The target is a PqqD family protein from Rhodospirillum rubrum.

Target sequence: MERRPDHSKDFAFMITLASRIAIRPGLMAREIDDEMVMMDIESGQYFTLDGVGTEVWRLLGQPIQVSTLGDRLMELYEGDRTAIDADLLRFLESLLEKRLIEIRP

Starting nanobody, numbered sequentially rather than by an antibody scheme: QVQLVESGGGLVQPRGSLRLSCAASGFTFSDYWMSWYRQAPGKEREMVSTIFSSGSSTNYSDSVKGRFTISRDNAKNTVYLHMNSLKPEDTAVYYCNAGDAPPRPWGQGTQVTVSS

Co-folded model of the target and the binder:
């Protein structure tokens, strides 16, 4: 059984495949054309996603483990699971840095 | 600073072929999945194809599956779209972008016109 990393000690990666993540409360989102448009209700700041990013956001409709997100992406995309996981983790780190998502216990 | 420059479009007859290129600069290209989009006049921009950073994982919209092939060269910071068996319905301006939030600033695109 793979040990779940302690995120407070993993300086290089805040998010792992074992992490459970969710959309941060206080965002509004709607799909316009082939893009997802999100707004932070308090600040009024806008964010957009497209393509694969929009698909990932749709899957975050409920809190979800990152490895499960990877499973879902493998259903949509052909190729190497390791490559998909690597890109997914990097993308989620970007969303976390912009405070669009949060890590749940 | 960040730039995406699409090229390779043109006028082509039905069932013809084209290769589009997208040269990227100003960000670490090899860290991002890349996507092609297209927009016909009066229509919404739509995703055509996506390729993950390693080049080993791809996806295609149903309208282009089997006809278009996406590829990338991380050493050249370039993503390609090989388009075969072109149809008038493929007529559009084609754009590329990287998977981030927000996406990188859009380029001017490259016009593909398939004669009827």
């Amino acid at each position: 059984m793979e040990r779940r990393p302690d995120h407070s000690k993993d300086f290089a990666f805040m998010i792992t495949l074992a992490s459970r993540i969710a959309i941060r409360p206080g965002l509004m989102a709607r799909e316009i054309d082939d893009e997802m448009v999100m707004m932070d209700i308090e600040s009024g700041q806008y964010f957009t996603l497209d393509g694969v990013g929009t698909e990932v956001w749709r899957l975050l409709g409920q809190p979800i483990q990152v490895s499960t997100l990877g499973d879902r992406l493998m259903e949509l995309y052909e190729g190497d699971r390791t490559a998909i996981d690597a890109d997914l983790l990097r993308f989620l780190e970007s969303l976390l840095e912009k405070r669009l998502i949060e890590i749940r216990p | 600073q960040v730039q995406l420059v699409e090229s390779g479009g043109g006028l082509v007859q039905p069932r013809g072929s084209l290769r589009l290129s997208c040269a990227a600069s100003g960000f670490t290209f090899s860290d991002y999945w890349m996507s092609w989009y297209r927009q016909a006049p009066g229509k919404e921009r739509e995703m055509v194809s996506t390729i993950f950073s390693s080049g080993s994982s791809t996806n295609y919209s149903d309208s282009v599956k089997g006809r278009f092939t996406i590829s990338r060269d991380n050493a050249k910071n370039t993503v390609y779209l090989h388009m075969n068996s072109l149809k008038p319905e493929d007529t559009a301006v084609y754009y590329c972008n990287a998977g981030d939030a927000p996406p990188r600033p859009w380029g001017q695109g490259t016009q593909v016109t398939v004669s009827s």

Every structure and effect described here comes from computational prediction, not from measurement.

Trial 1 makes D31Y in CDR1 and P103G in CDR3. D31 forms a salt bridge with target R90, and P103 rests against target T48. Predicted binding is essentially unchanged, so the starting design remains the current lead. Y31 still touches R90 without the charge pairing, and G103 makes a backbone hydrogen bond with T48. Binder P102 gains contact with target F47 and L100, while hydrogen bonds to target S94 and K98 disappear. Gains and losses may cancel.

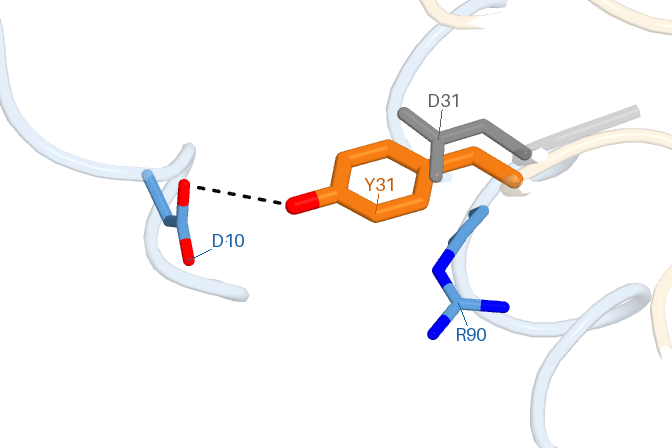
D31Y near target D10 and R90, with the old side chain in gray, the new one in orange and target residues in blue. In every panel, a dashed line is a polar contact in that particular model; a bond that most other predictions lack is treated as absent in the text.

Trial 2 pairs S53L and T58V in CDR2. S53 hydrogen-bonds to target D87 through both backbone and side chain, and T58 makes a backbone hydrogen bond with target E78. Predicted binding is greatly reduced, and the model cannot place the nanobody reliably. Leucine is bulkier than serine and has no hydroxyl for the carboxylate, a plausible cause, though T58V may share the responsibility.

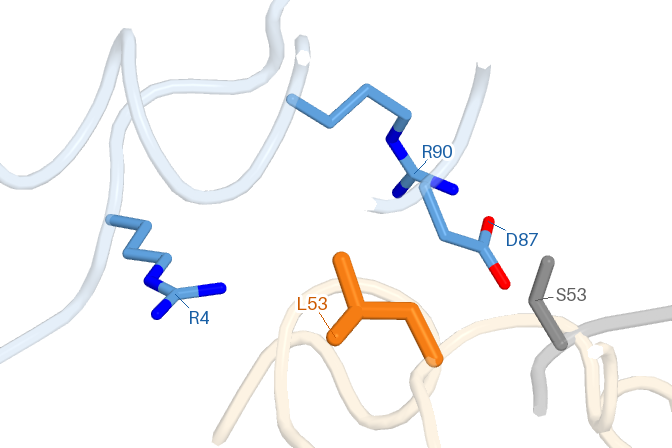
S53L with target R4, D87 and R90.

Trial 3 combines Y32W in CDR1 with S56H in CDR2. Y32 has no consistent contact with the target, and S56 only grazes target E78, G79, D80 and A83. The pair improves predicted binding and becomes the current lead. W32 lies against target R90 and F91, H56 stays peripheral, and binder S53 gains a hydrogen bond to R90, while CDR3 loses a couple of contacts. The larger indole reaching the target's helix is an attractive explanation, but neither substitution is tested alone.

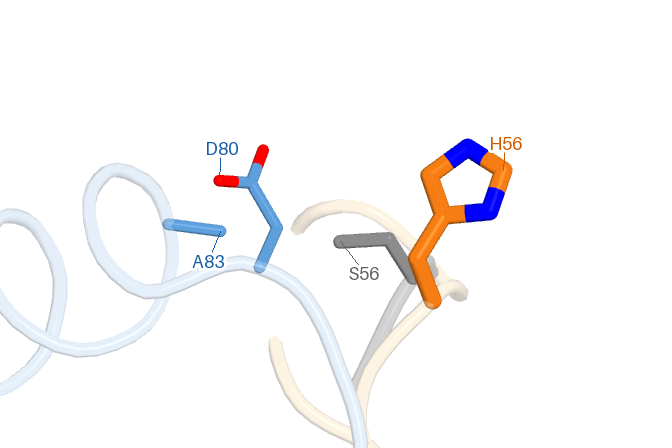
S56H beside target D80 and A83.

Trial 4 tests F52R in CDR2, where the phenyl ring sits against target Y77, I84 and D87. Predicted binding is sharply reduced, with no dependable docked arrangement. Although arginine could in principle pair with D87, much of this site is nonpolar and probably suits a flat ring better than a flexible, charged chain.

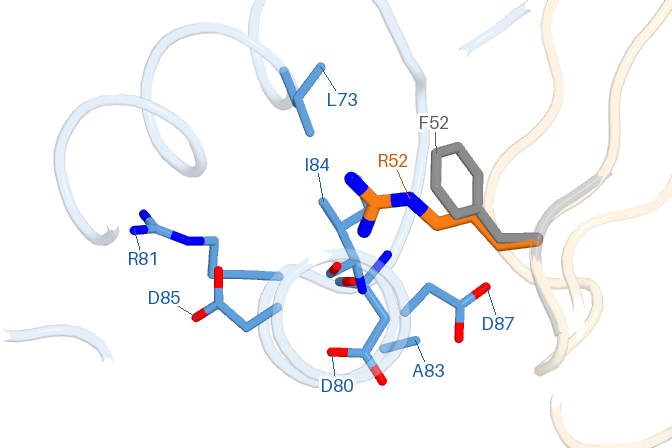
F52R laid onto the earlier design's pose, with nearby target residues including D80, I84 and D87.

Trial 5 makes W33M in CDR1 together with F52V. W33 contacts target V52, D87 and F91, while F52 contacts target Y77, I84 and D87. The result is a large reduction in predicted binding and an uncertain pose. Both replacements are hydrophobic, which suggests that the area and shape of at least one ring matter beyond simply being nonpolar.

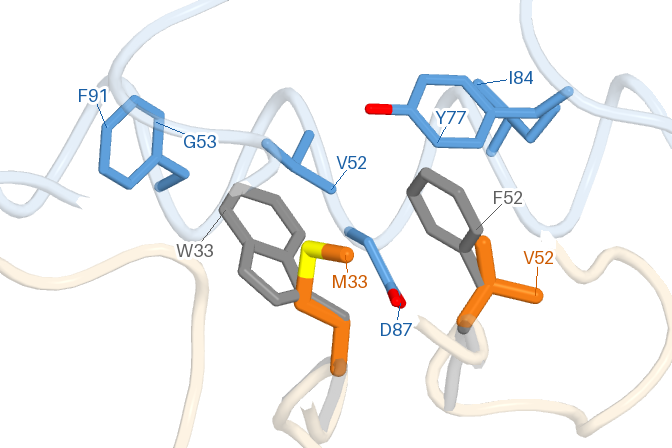
W33M and F52V laid onto the earlier design's pose, with target residues including V52, Y77, I84 and F91.

Trial 6 introduces G99N in CDR3, at a glycine that only brushes target F91. Predicted binding is strongly reduced, and the complex no longer takes a well-defined form. So faint a contact does not explain this. There may be no room for a side chain, or the loop may need backbone angles that glycine adopts most easily.

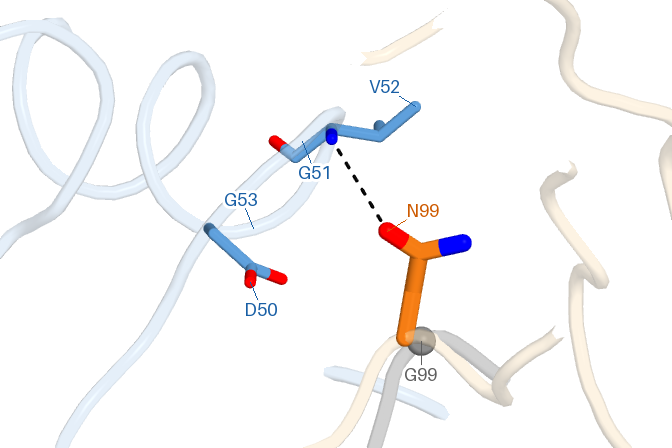
G99N with target D50, G51, V52 and G53.

Trial 7 returns to CDR2 with H56K. The histidine skims the target loop at E78, G79 and D80. Predicted binding is improved, and K56 is carried forward alongside W32. Lysine touches the same residues just as lightly, so no new contact accounts for the gain. Its positive charge may be favorable near this acidic loop even without a salt bridge.

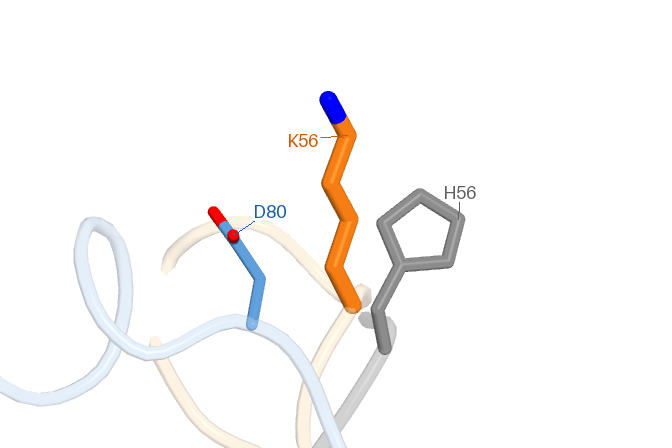
H56K next to target D80.

Trial 8 joins W33N with D100L in CDR3. In the current lead, W33 hydrogen-bonds to target D50 and touches D50, V52, G53, D87 and F91. Binder D100 has a hydrogen bond to target S94 and a salt bridge to target K98. Predicted binding is reduced by a wide margin. N33 retains only glancing contacts, L100 hardly reaches target T48, and binder D31 and F52 lose hold of target R90 and I84, respectively. Removing a broad aromatic surface and a charge pair could each be costly, and their effects cannot be separated.

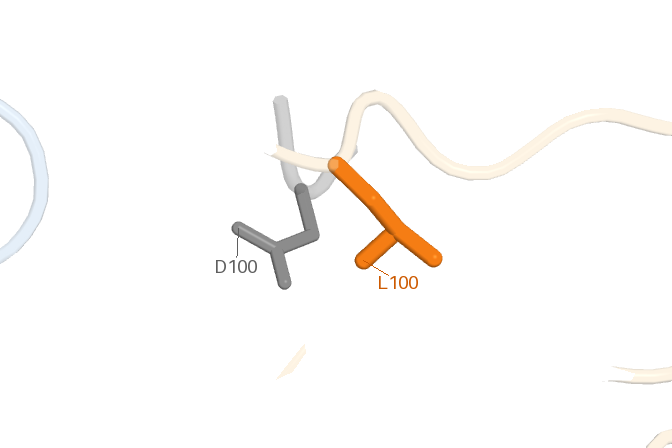
D100L with the old binder laid onto the new pose and no target residue close enough to be drawn.

Trial 9 makes S57A in CDR2. The serine hydrogen-bonds to the backbone of target D80 and touches target I84. Predicted binding is greatly improved, and this design, with W32, K56 and A57, becomes the current lead. Alanine keeps the I84 contact, and binder K56 now bonds to D80, backbone to backbone. Binder F52 gains target V52, T50 shifts from that valine to target Y77, and W33 loses its hydrogen bond to target D50. A methyl group probably suits the isoleucine better and lets CDR2 settle, with the main chain making up for the lost hydroxyl.

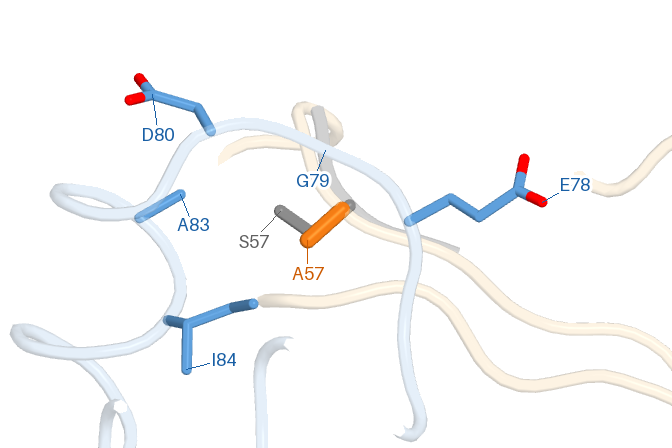
S57A with target E78, G79, D80, A83 and I84.

Trial 10 combines T50W in CDR2 with D100Y. T50 touches target Y77, and D100 engages target S94 and K98. Predicted binding is much reduced, and no trustworthy pose emerges. Tryptophan may crowd the space beside Y77, while tyrosine gives up the salt bridge. As in trial 8, a second substitution prevents a separate verdict on D100.

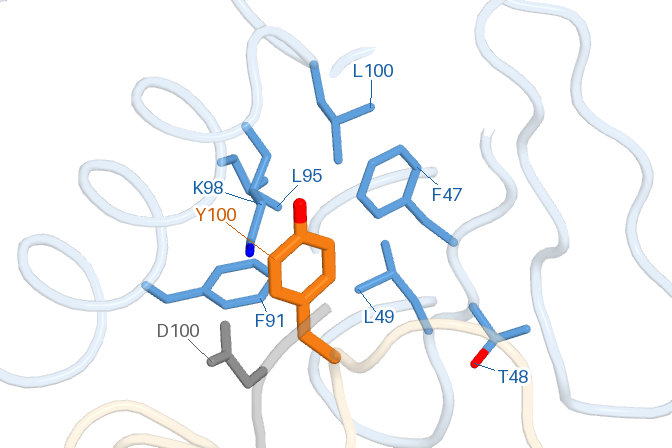
D100Y among target residues including F47, L49, F91, L95 and K98.

Trial 11 tests P102A in CDR3, where proline lies at the fringe of target T48 and K98. Predicted binding stays about level, and the current lead keeps its proline. A102 forms a backbone hydrogen bond to T48, and binder W33 regains target D50, while F52 loses target V52. The proline ring appears dispensable, and the added hydrogen bonds bring no evident benefit.

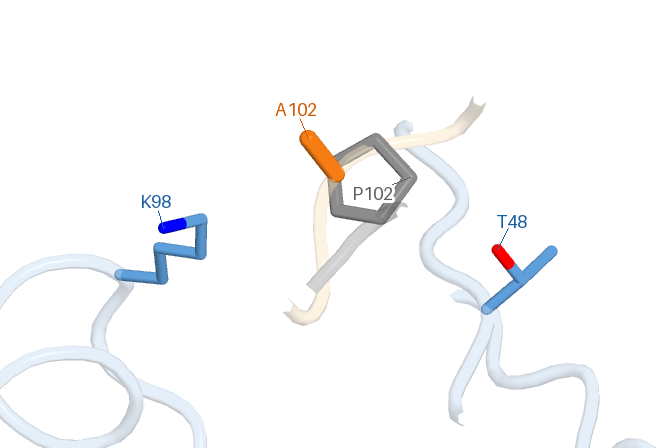
P102A near target T48 and K98.

Trial 12 places T28Y in CDR1, at a threonine with no lasting target contact. There is no appreciable change in predicted binding, and the substitution is not kept. Tyrosine reaches target R3, but a contact so near the target's N-terminus may be too exposed or mobile to contribute much.

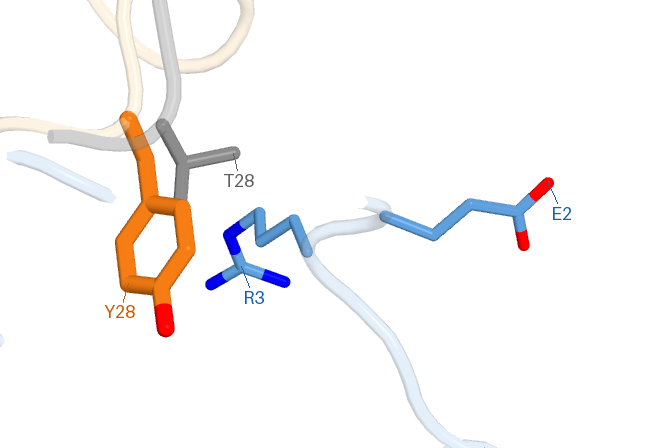
T28Y with target E2 and R3.

Trial 13 makes D31N. In the current lead, D31 touches target R90 and hydrogen-bonds to it through the backbone. Predicted binding is effectively unchanged, so D31 stays. Asparagine preserves both interactions, and binder R45 and W106 pick up contacts with target E35. Together with trial 1, this suggests that position 31 does not need a negative charge.

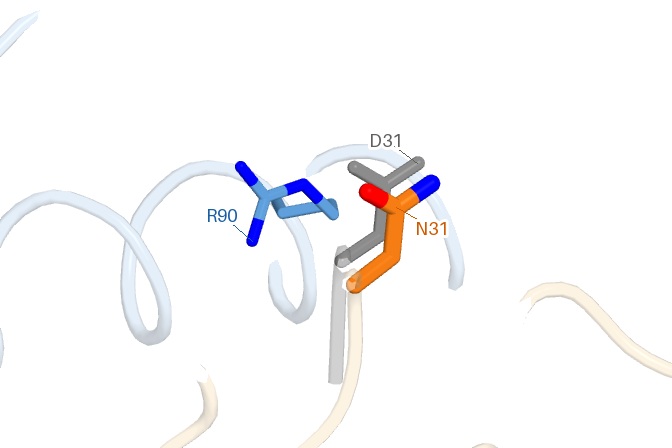
D31N beside target R90.

Trial 14 tries K56R, at the lysine whose backbone bonds to target D80. Predicted binding holds steady, and the current lead retains lysine. Arginine keeps the backbone bond, adds a salt bridge to D80 and rests against target A83. A charge pair at the edge of an interface competes with water, which may explain why it adds nothing over a nearby positive charge.

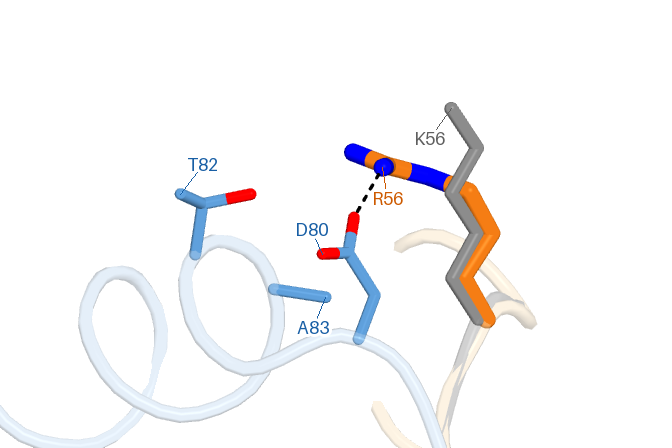
K56R with target D80, T82 and A83.

Trial 15 repeats F52R in the current lead, where F52 contacts target V52, Y77, I84 and D87. Predicted binding is again heavily reduced, and the nanobody's placement is uncertain. The substitutions adopted at positions 56 and 57 apparently cannot compensate for losing the ring.

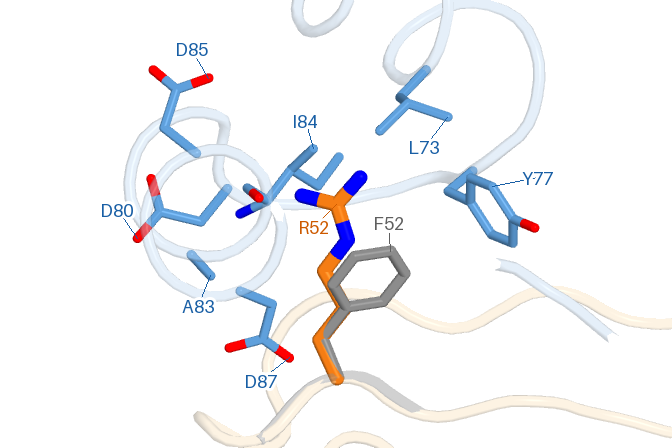
F52R laid onto the earlier design's pose, with target residues including Y77, D80, I84 and D87.

Trial 16 makes F52I, replacing the same ring between target V52, Y77, I84 and D87. A large reduction in predicted binding follows, without a reliable pose. Isoleucine is nonpolar, so unwanted charge cannot be the whole problem at this position. Its shorter, branched side chain probably cannot span the site.

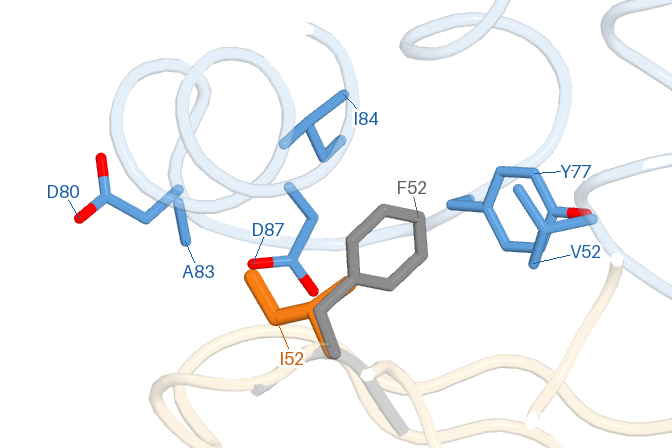
F52I laid onto the earlier design's pose, with target residues including V52, Y77, I84 and D87.

Trial 17 tests F52V on its own, again at the ring bridging target V52, Y77, I84 and D87. Predicted binding is steeply reduced. Of those partners the binder's valine reaches only D87, and binder W32 also loses target F91. This supports the need for a side chain that fills the hydrophobic patch. It also means that F52V could account for the outcome of trial 5, leaving the effect of W33M unknown.

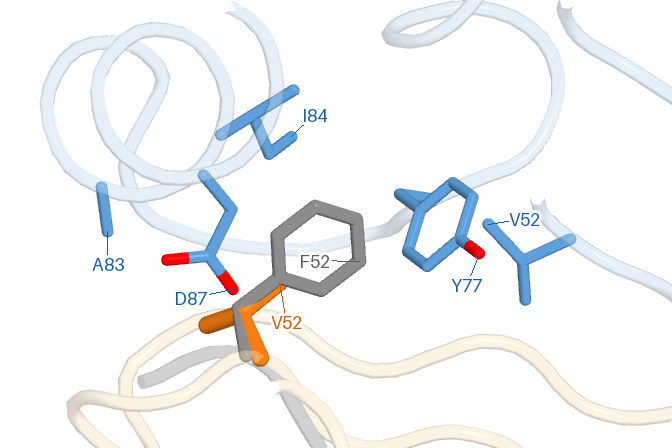
F52V with target V52, Y77, A83, I84 and D87.

Trial 18 makes S53T, at the serine that bonds to target D87 through backbone and side chain. This reduces predicted binding severely. Threonine keeps both hydrogen bonds and adds close contact with D87, so the contacts offer no explanation. Its extra methyl group may strain a tight fit, which would also be consistent with the leucine result in trial 2.

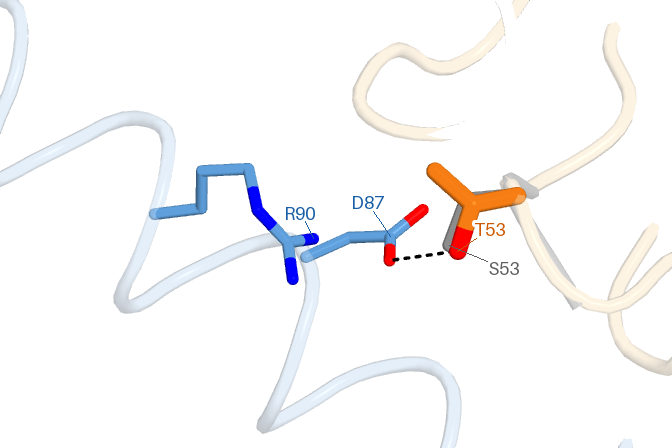
S53T with target D87 and R90.

Trial 19 introduces G99F, at a glycine that now makes no regular contact with the target. Predicted binding is drastically reduced, and the model settles on no convincing complex. Since polar asparagine and nonpolar phenylalanine both fare poorly, the likely constraint is space or loop geometry.

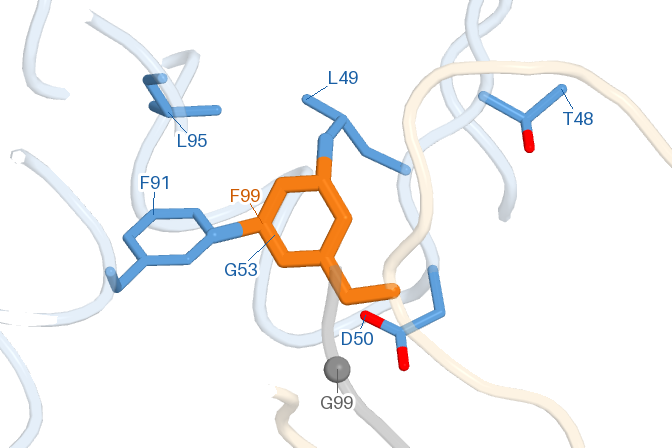
G99F among target residues including L49, D50, F91 and L95.

The best design overall is the one from trial 9, which differs from the start by Y32W, S56K and S57A. Its predicted binding is greatly improved over the starting nanobody, and its interface is modelled with confidence.

Final sequence: QVQLVESGGGLVQPRGSLRLSCAASGFTFSDWWMSWYRQAPGKEREMVSTIFSSGKATNYSDSVKGRFTISRDNAKNTVYLHMNSLKPEDTAVYYCNAGDAPPRPWGQGTQVTVSS

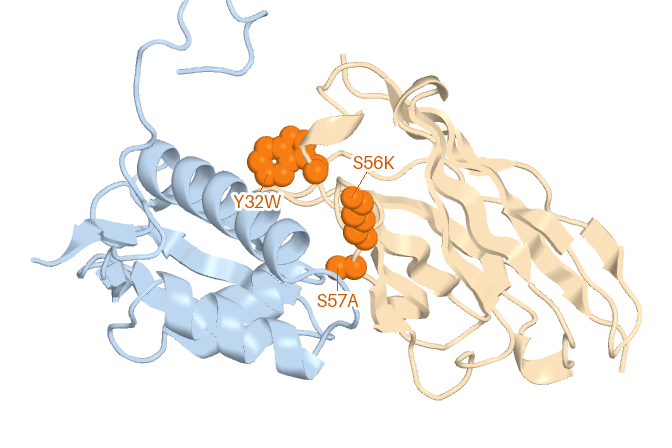
The final complex, with the target in pale blue, the binder in pale orange and the side chains that differ from the start as orange spheres.

On this target, the predictions favor aromatic coverage of the patch formed by V52, Y77, I84 and F91 and the adjacent D87. Binder F52 has the firmest support, since arginine, isoleucine and valine all greatly reduce predicted binding. Binder W33 and W32 extend the coverage to target F91, although their importance is inferred from contacts and paired substitutions.

Along the target's E78 to D80 loop, the predictions favor backbone hydrogen bonds from CDR2, lysine or arginine at binder position 56, and a small nonpolar alanine at 57 against target I84. Position 53 is best left as serine, bonding to target D87, and position 99 as glycine. Keeping binder D100 opposite target S94 and K98, and a compact T50 beside target Y77, is prudent, though neither is tested alone.

The changes to avoid are losing the ring at binder position 52, enlarging 53 even by a methyl group, and adding a side chain at 99. Binder positions 28, 31, 102 and 103 tolerate the substitutions tried, but the new contacts they make bring no predicted gain.